The starting design was an antibody Fv set against a bacterial GIY-YIG domain-containing protein.

Target: MYFTYILYSLINNQYYIGCTNNLNDRIKRHNSGKVRSTKSYKPWKLVYKEAYNTLSEARKRESQIKSWHKRATIEKLINGLIV

Starting Fv: VH: EVQLLESGGGLVQPGGSLRLSCAASGFTFSSYIMSWVRQAPGKGLEWVSTIIGKGGRTYDAESVKGRFTISRDNSKNTLYLQMNSLRAEDTAVYYCAKDPSDIDDAYFGDIYDPWGQGTLVTVSS VL: QSALTQPRSVSGSPGQSVTISCTGTRSYNIINKFISWYQQHPGKAPKVIIYDFSNRPSGVPDRFSGSKSGNTASLTISGLQAEDEADYYCSASTVKALLFGGGTKVTVL

Predicted starting complex, target first:
Amino acid sequence: MYFTYILYSLINNQYYIGCTNNLNDRIKRHNSGKVRSTKSYKPWKLVYKEAYNTLSEARKRESQIKSWHKRATIEKLINGLIV
Amino acid sequence: EVQLLESGGGLVQPGGSLRLSCAASGFTFSSYIMSWVRQAPGKGLEWVSTIIGKGGRTYDAESVKGRFTISRDNSKNTLYLQMNSLRAEDTAVYYCAKDPSDIDDAYFGDIYDPWGQGTLVTVSS
Amino acid sequence: QSALTQPRSVSGSPGQSVTISCTGTRSYNIINKFISWYQQHPGKAPKVIIYDFSNRPSGVPDRFSGSKSGNTASLTISGLQAEDEADYYCSASTVKALLFGGGTKVTVL
């Protein structure tokens, strides 16, 4: 099982989008400062996830969400207002 | 053993103020996100406010925004809720609650374990 | 008013199973949210029994199980016991809010 996920920084209100086959371990790495791109804004809250059978599907969705470049669109996704 | 004990509830008139306290023990208080949740008599649970472990960043329900202020004193292991401009609909048992994260490595949203036993706030003329 | 809909009550006999639903609304769906379940006995504080729709904290019996299908999360209590008589609340975590369902009273007959 693979996941596309969205983290929210409790410090500066930024979003981070990623994918993984183990959400628990991946979030622990973000919040322990082991991920270079996210360590400066820890702690991170997991606020959204989608499950996929393959890594390819999860990465495609990750890229799609990243391409939006808009906080408001990401928030609509999280709240179930768009797909 | 993690323990949370609320105090400061009581009877107050509409428009009045109260400050609730939650004394924490049995864990590294400053490492954990803390929240207040309330329950009106005979009603369900309603989230009120949340504060991060180091303080400063807070989140409030729309129903209390601008009237209630969550805070913490990490040197005293104490969580607070300052309630101003109180209304009859604020009448409830107020619980403090701890995020069950055991260290800084993971946060899976708002999972509250344990809760205190609550303190009753009654807003009545 | 609650954005998460639960039945007001369910009942069952000892040893039976009961299921409690928690359904999002059209304007607030739960399809990709984190759903937790809390048990509250009369006069007591709530206690988490299920988190992330199906995980049990240590010490919670495996007769409590959670699942989700579409916009509905479900809590199932199998092998119903007298001590399971309580109110049960689902919750959904959002970015800036936590929402609780209205609660379901479970009665053991």

Binder residues carry the prefix H: or L: for the heavy or light chain, numbered sequentially along each; target residues have none. All structures and rankings here were predicted, and none was tested experimentally.

The light chain lay along the target's K45–K49 strand. L:F34 rested on L46, V47 and K49, L:D52 formed a salt bridge with K49, and CDR-L1 reached the C-terminal region around I78 and G80. From the heavy chain, CDR-H2 covered the L10–I11 loop, while CDR-H3 met K28 through H:D105 and paired H:D110 with K45. Each variant was made from, and compared with, the best design so far, called the reference.

## Variant 1

L:N32G/L:F34S ranked level with the starting design, which remained the reference. In CDR-L1, the serine gave up the phenylalanine's contacts with L46, V47 and K49, and the glycine lost the asparagine's hold on Y48. A new main-chain hydrogen bond from L:G32 to K49, and contact between L:K33 and I78, may have compensated.

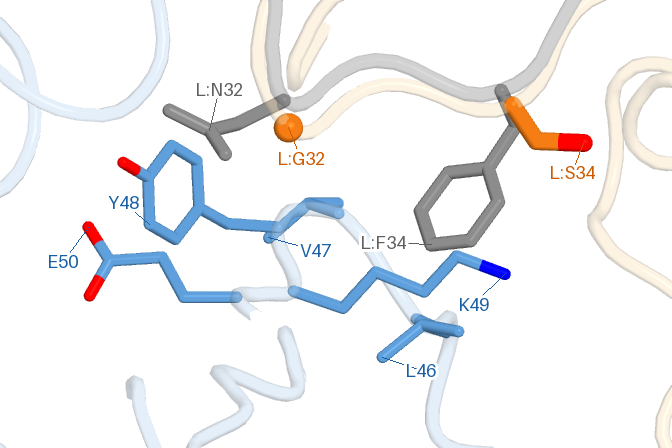
L:N32G/L:F34S beside L46–E50, with old side chains gray, new ones orange and target residues blue. The close-ups each come from a single predicted structure, whose polar contacts are dashed; only those that persist from model to model count as bonds in the text.

## Variant 2

H:A106D/H:Y107T ranked lower. These CDR-H3 residues had only grazed the target, the alanine at N24, I27 and N31, the tyrosine at I27 and L46. The variant could not be placed reliably, so neither replacement could be singled out.

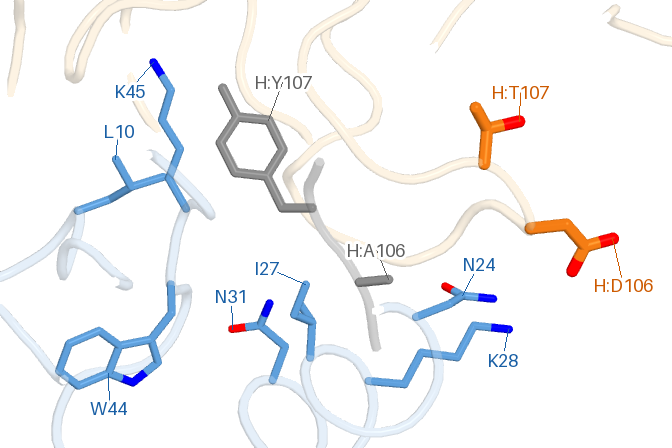
H:A106D/H:Y107T laid onto the earlier pose, near N24, I27 and N31.

## Variant 3

H:Y107L/L:F34Y fell below the reference. One replacement removed the ring near I27 and L46, and the other added a hydroxyl to the ring lying on the strand. The pose was again uncertain, leaving no contacts to interpret.

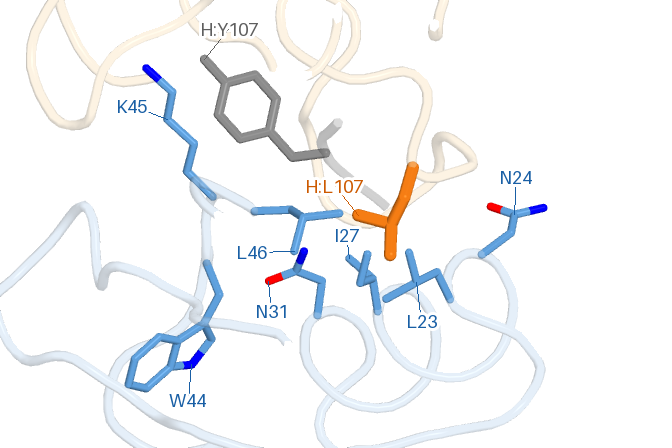
H:Y107L laid onto the earlier pose, near I27 and L46.

## Variant 4

L:Y28R/L:T94E ranked far higher and became the reference. The arginine lost the tyrosine's slight contact with N79, and the CDR-L3 glutamate simply kept the backbone hydrogen bond to K45.

Their neighbours changed more. L:N29 switched its hydrogen bond from the backbone of G80 to that of N79, L:N32 switched from Y48 to the backbone of L77, and L:K33 released I78. L:V95 gained a backbone bond to K45. The benefit probably came from this reseating of the light-chain loops, though which replacement drove it was unresolved.

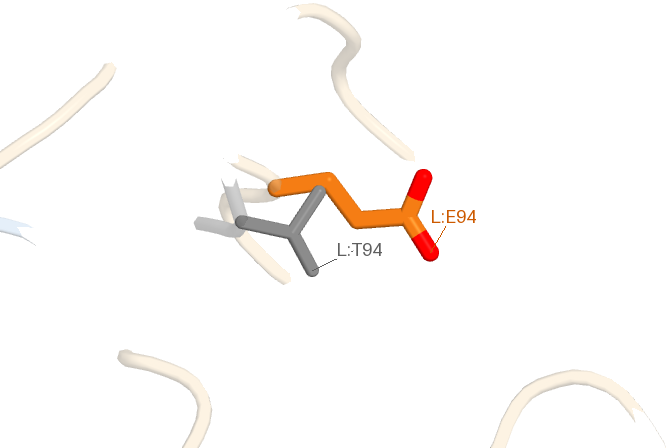
L:T94E, with no target residue close enough to draw.

## Variant 5

With H:Y59R/L:F34G, the design ranked far lower. H:Y59 had lain against L10 and hydrogen-bonded to its backbone, while L:F34 had spanned L46–K49. Removing both aromatic rings plausibly undermined separate patches at once, and no dependable pose emerged.

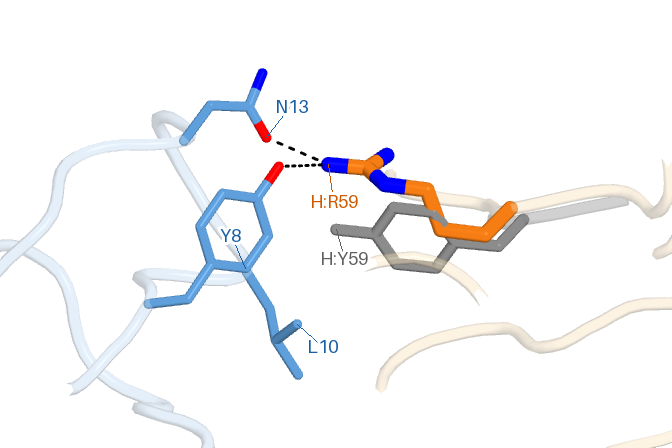
H:Y59R near Y8, L10 and N13.

## Variant 6

H:R57T/L:K96R ranked higher, and both replacements were carried forward. In CDR-H2, the threonine lost the arginine's bond to the I11 backbone and only brushed L10 and I11; H:D105 also left K28. In CDR-L3, however, L:R96 lay against Y8 and hydrogen-bonded to it, where the lysine had hardly reached. A flat guanidinium group suits an aromatic neighbour, which may have outweighed the nearby positive charge of R71, but neither replacement was tried alone.

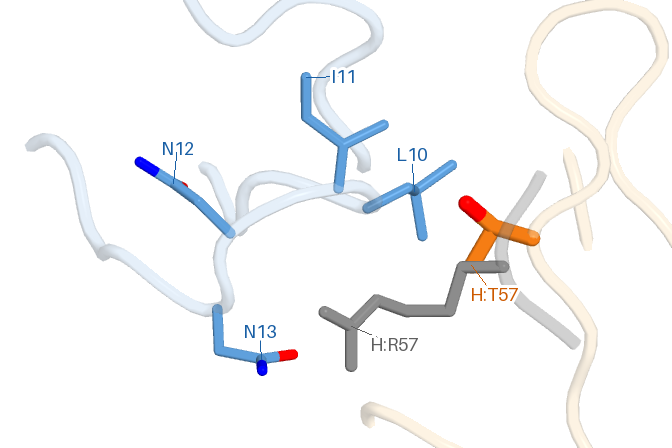
H:R57T beside the L10–N13 loop.

## Variant 7

L:N32I ranked far lower. The asparagine had rested on Y48 while bonding to the L77 backbone; isoleucine, with no polar side-chain group, kept neither contact. L:N29 lost its bond to N79 too, although L:K33 gained contact with I78. Since glycine had been tolerated in variant 1, the bulky, branched side chain may have mattered as much as the missing amide.

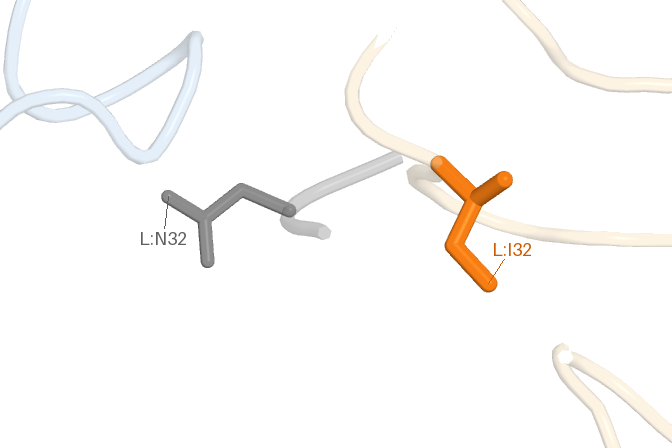
L:N32I with the old binder laid onto the new pose and no target residue close enough to draw.

## Variant 8

H:D104S rose above the reference and replaced it. This CDR-H3 aspartate had skimmed K28, N31 and S32, and the serine skimmed only K28. No new contact explained the gain; perhaps a small neutral residue was easier to accommodate beside this helix than a carboxylate lacking a firm partner.

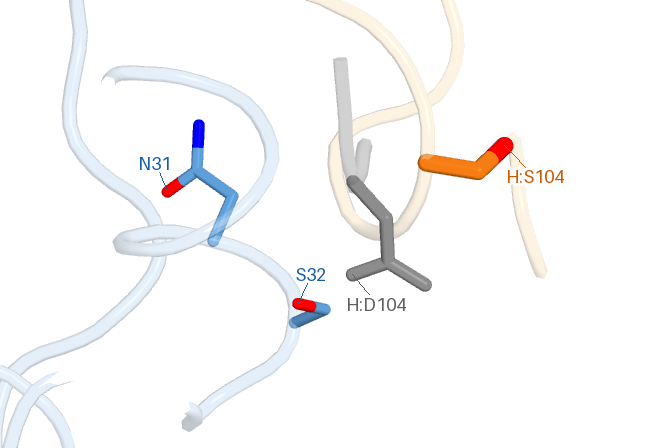
H:D104S near N31 and S32.

## Variant 9

H:F108G ranked lower. The phenylalanine in CDR-H3 had covered L46, which glycine scarcely reached, and L:V95 lost its backbone bond to K45. The ring likely supplied hydrophobic cover and helped steady the interface along the strand.

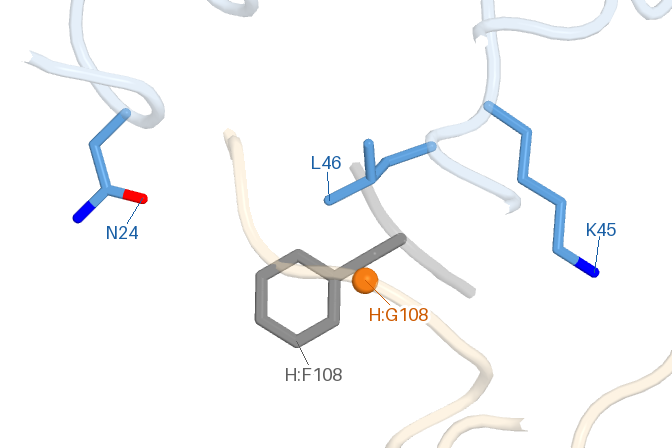
H:F108G near N24, K45 and L46.

## Variant 10

L:V95I left the ranking essentially unchanged and was not kept. Isoleucine preserved the valine's contacts with Y8 and V47 and its backbone bond to K45, and extended to I78. This hydrophobic patch apparently had room for an extra carbon without rewarding it.

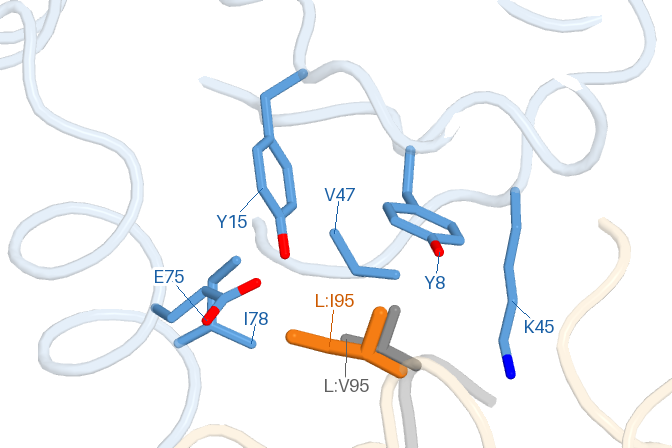
L:V95I among Y8, V47 and I78.

## Variant 11

L:K33V came out lower. The CDR-L1 lysine had been in marginal contact with N79, and the valine made no lasting contact. So small a loss hardly explained the result; an effect on loop shape was possible.

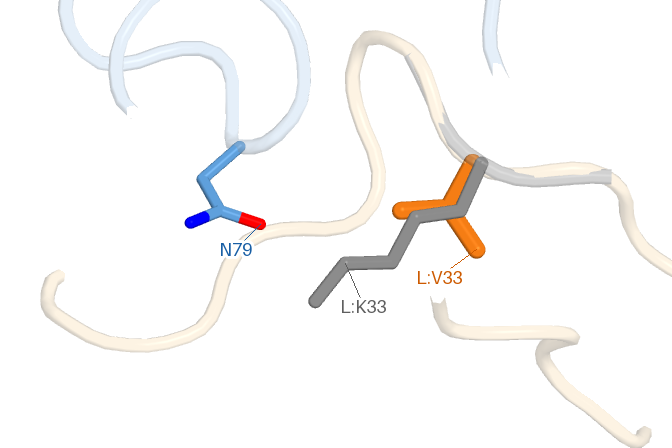
L:K33V near N79.

## Variant 12

L:S93V ranked far below the reference. The CDR-L3 serine had hydrogen-bonded to K45, whereas valine only grazed it. Putting a branched, nonpolar group beside that lysine probably removed a valuable polar partner.

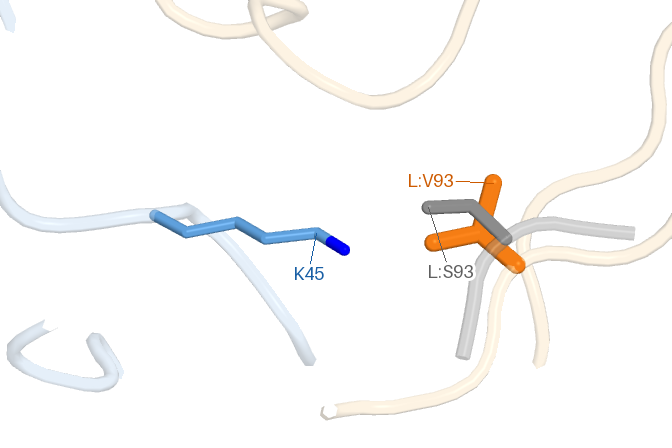
L:S93V beside K45.

## Variant 13

H:D102F/H:G109Q ranked about even and was not adopted. In CDR-H3, the phenylalanine added L10 and N31 to the aspartate's contact with P43, and the glutamine settled against K45, which glycine had only brushed. The broader contact brought no net gain.

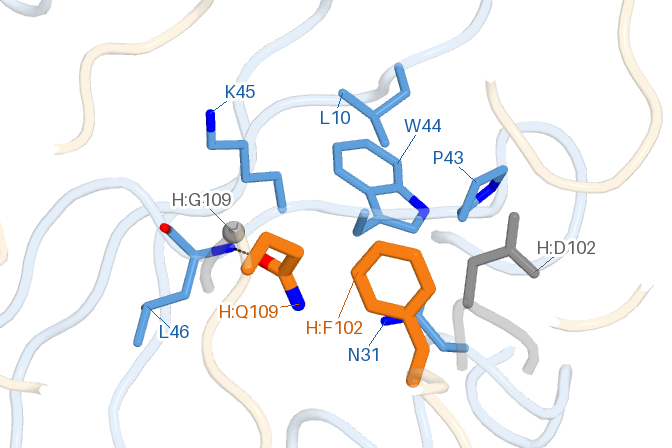
H:D102F/H:G109Q near L10, N31, P43 and K45.

## Variant 14

H:S104E/L:V95I ranked lower. The glutamate, like the serine, only skimmed K28 and formed no salt bridge, while the isoleucine added Y15 and I78 to the valine's contacts. As L:V95I alone had been neutral, the glutamate was the likelier cause, consistent with the earlier gain on removing aspartate there.

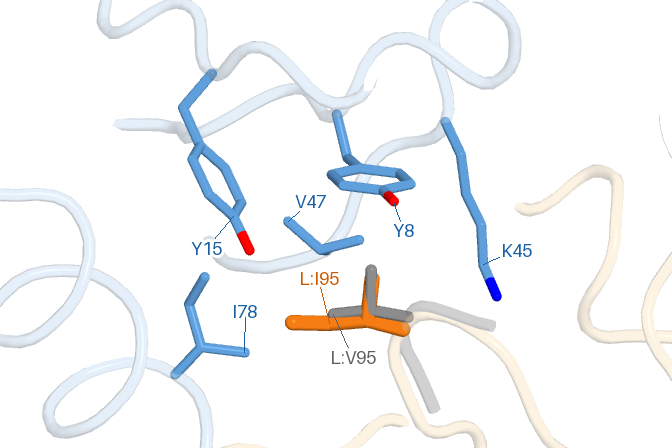
L:V95I among Y8, Y15, V47 and I78.

## Variant 15

H:F108G/L:V95I also placed lower. The isoleucine again reached Y15 and I78, but its backbone bond to K45 was gone and L46 was largely uncovered. This echoed H:F108G alone, suggesting that extra bulk in CDR-L3 could not stand in for the ring.

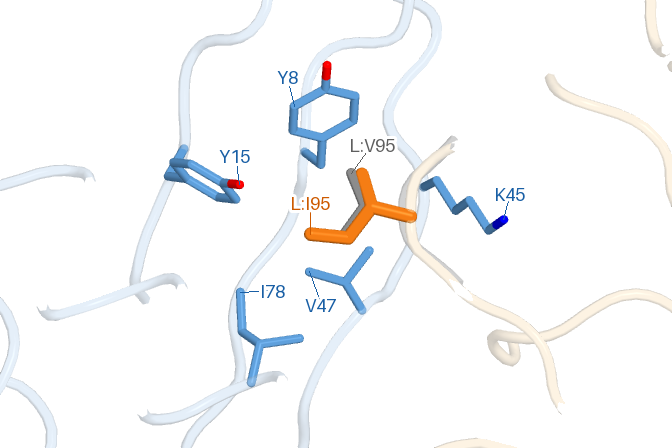
L:V95I near Y8, Y15, K45 and I78.

## Variant 16

For H:A106H/L:S93K, the ranking was lower. The histidine lost the alanine's contact with N24. The lysine traded the serine's hydrogen bond to K45 for one to the L46 backbone, while lying against K45, a like charge. Either change could have been responsible.

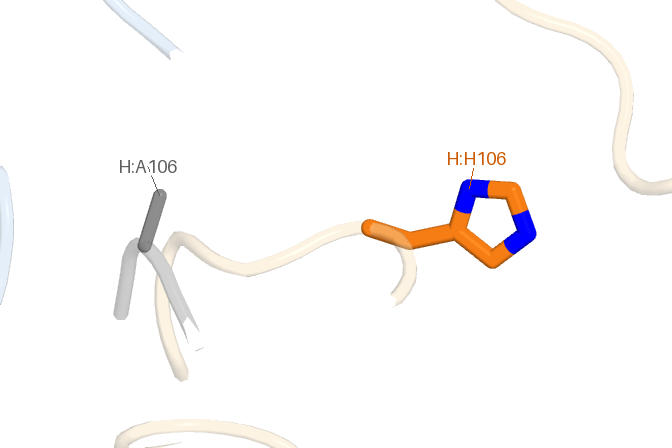
H:A106H with the old binder laid onto the new pose and no target residue close enough to draw.

## Variant 17

H:F108G/H:G109Q ranked lower. H:G108 made a main-chain hydrogen bond with L46, and the glutamine brushed L46 where the glycine had brushed K45. Neither seemed to make up for the phenylalanine's hydrophobic contact.

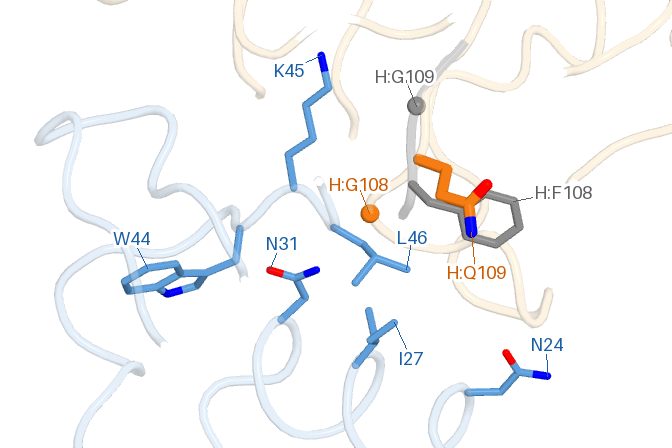
H:F108G/H:G109Q near K45 and L46.

## Variant 18

H:T57N/L:F34G ranked far lower. The asparagine engaged more closely than the threonine, bonding to the backbone of L10 and I11, and H:S104 and H:F108 gained contact with K28 and P43, respectively. But L:G34 abandoned the strand, and L:N29 and L:N32 lost their bonds to N79 and L77. Glycine at this position, shared with variant 5, was the likelier cause, perhaps because it loosened CDR-L1.

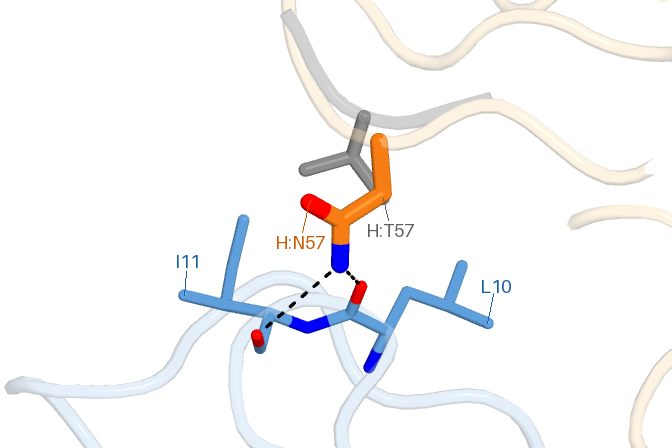
H:T57N beside L10 and I11.

## The resulting design

The best design was variant 8, carrying H:R57T/H:D104S/L:Y28R/L:T94E/L:K96R. It ranked far higher than the start, with a confidently predicted interface.

Final Fv: VH: EVQLLESGGGLVQPGGSLRLSCAASGFTFSSYIMSWVRQAPGKGLEWVSTIIGKGGTTYDAESVKGRFTISRDNSKNTLYLQMNSLRAEDTAVYYCAKDPSDISDAYFGDIYDPWGQGTLVTVSS VL: QSALTQPRSVSGSPGQSVTISCTGTRSRNIINKFISWYQQHPGKAPKVIIYDFSNRPSGVPDRFSGSKSGNTASLTISGLQAEDEADYYCSASEVRALLFGGGTKVTVL

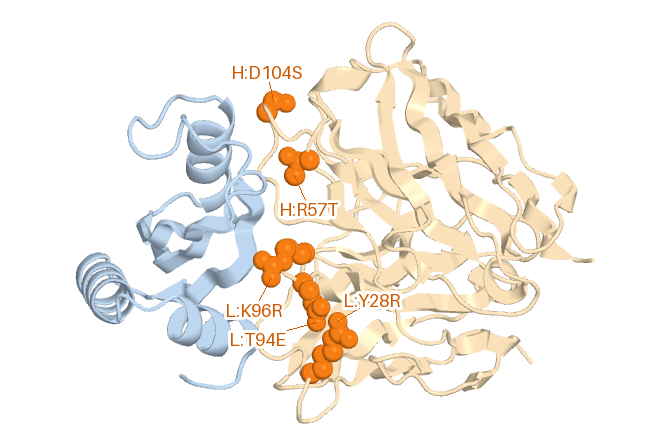
The final complex, with the target pale blue, the binder pale orange and side chains that differ from the start as orange spheres.

## What this target wants

The predictions favored a binder centred on the K45–K49 strand, with polar partners for its lysines and hydrophobic cover between them. K45 took a hydrogen bond from L:S93, backbone bonds from L:E94 and L:V95, and a salt bridge from H:D110; K49 paired with L:D52. Phenylalanine suited H:108 over L46, and valine or isoleucine suited L:95 over Y8 and V47. L:F34 spanned the strand, although serine was tolerated there alongside L:G32 in the starting design.

At the edges, the favored design had asparagines at L:29 and L:32 bonding to the target's C-terminal backbone, H:I52 and H:Y59 on L10, arginine at L:96 against Y8, and small neutral residues at H:104 and H:106 beside the N24–S32 helix.

The predictions disfavored branched hydrophobic residues at L:32, L:33 and L:93, glycine at H:108 and probably L:34, and acidic residues at H:104. Added contact alone did not raise the ranking, and the largest gain accompanied a shift in how the light-chain loops met the target's backbone.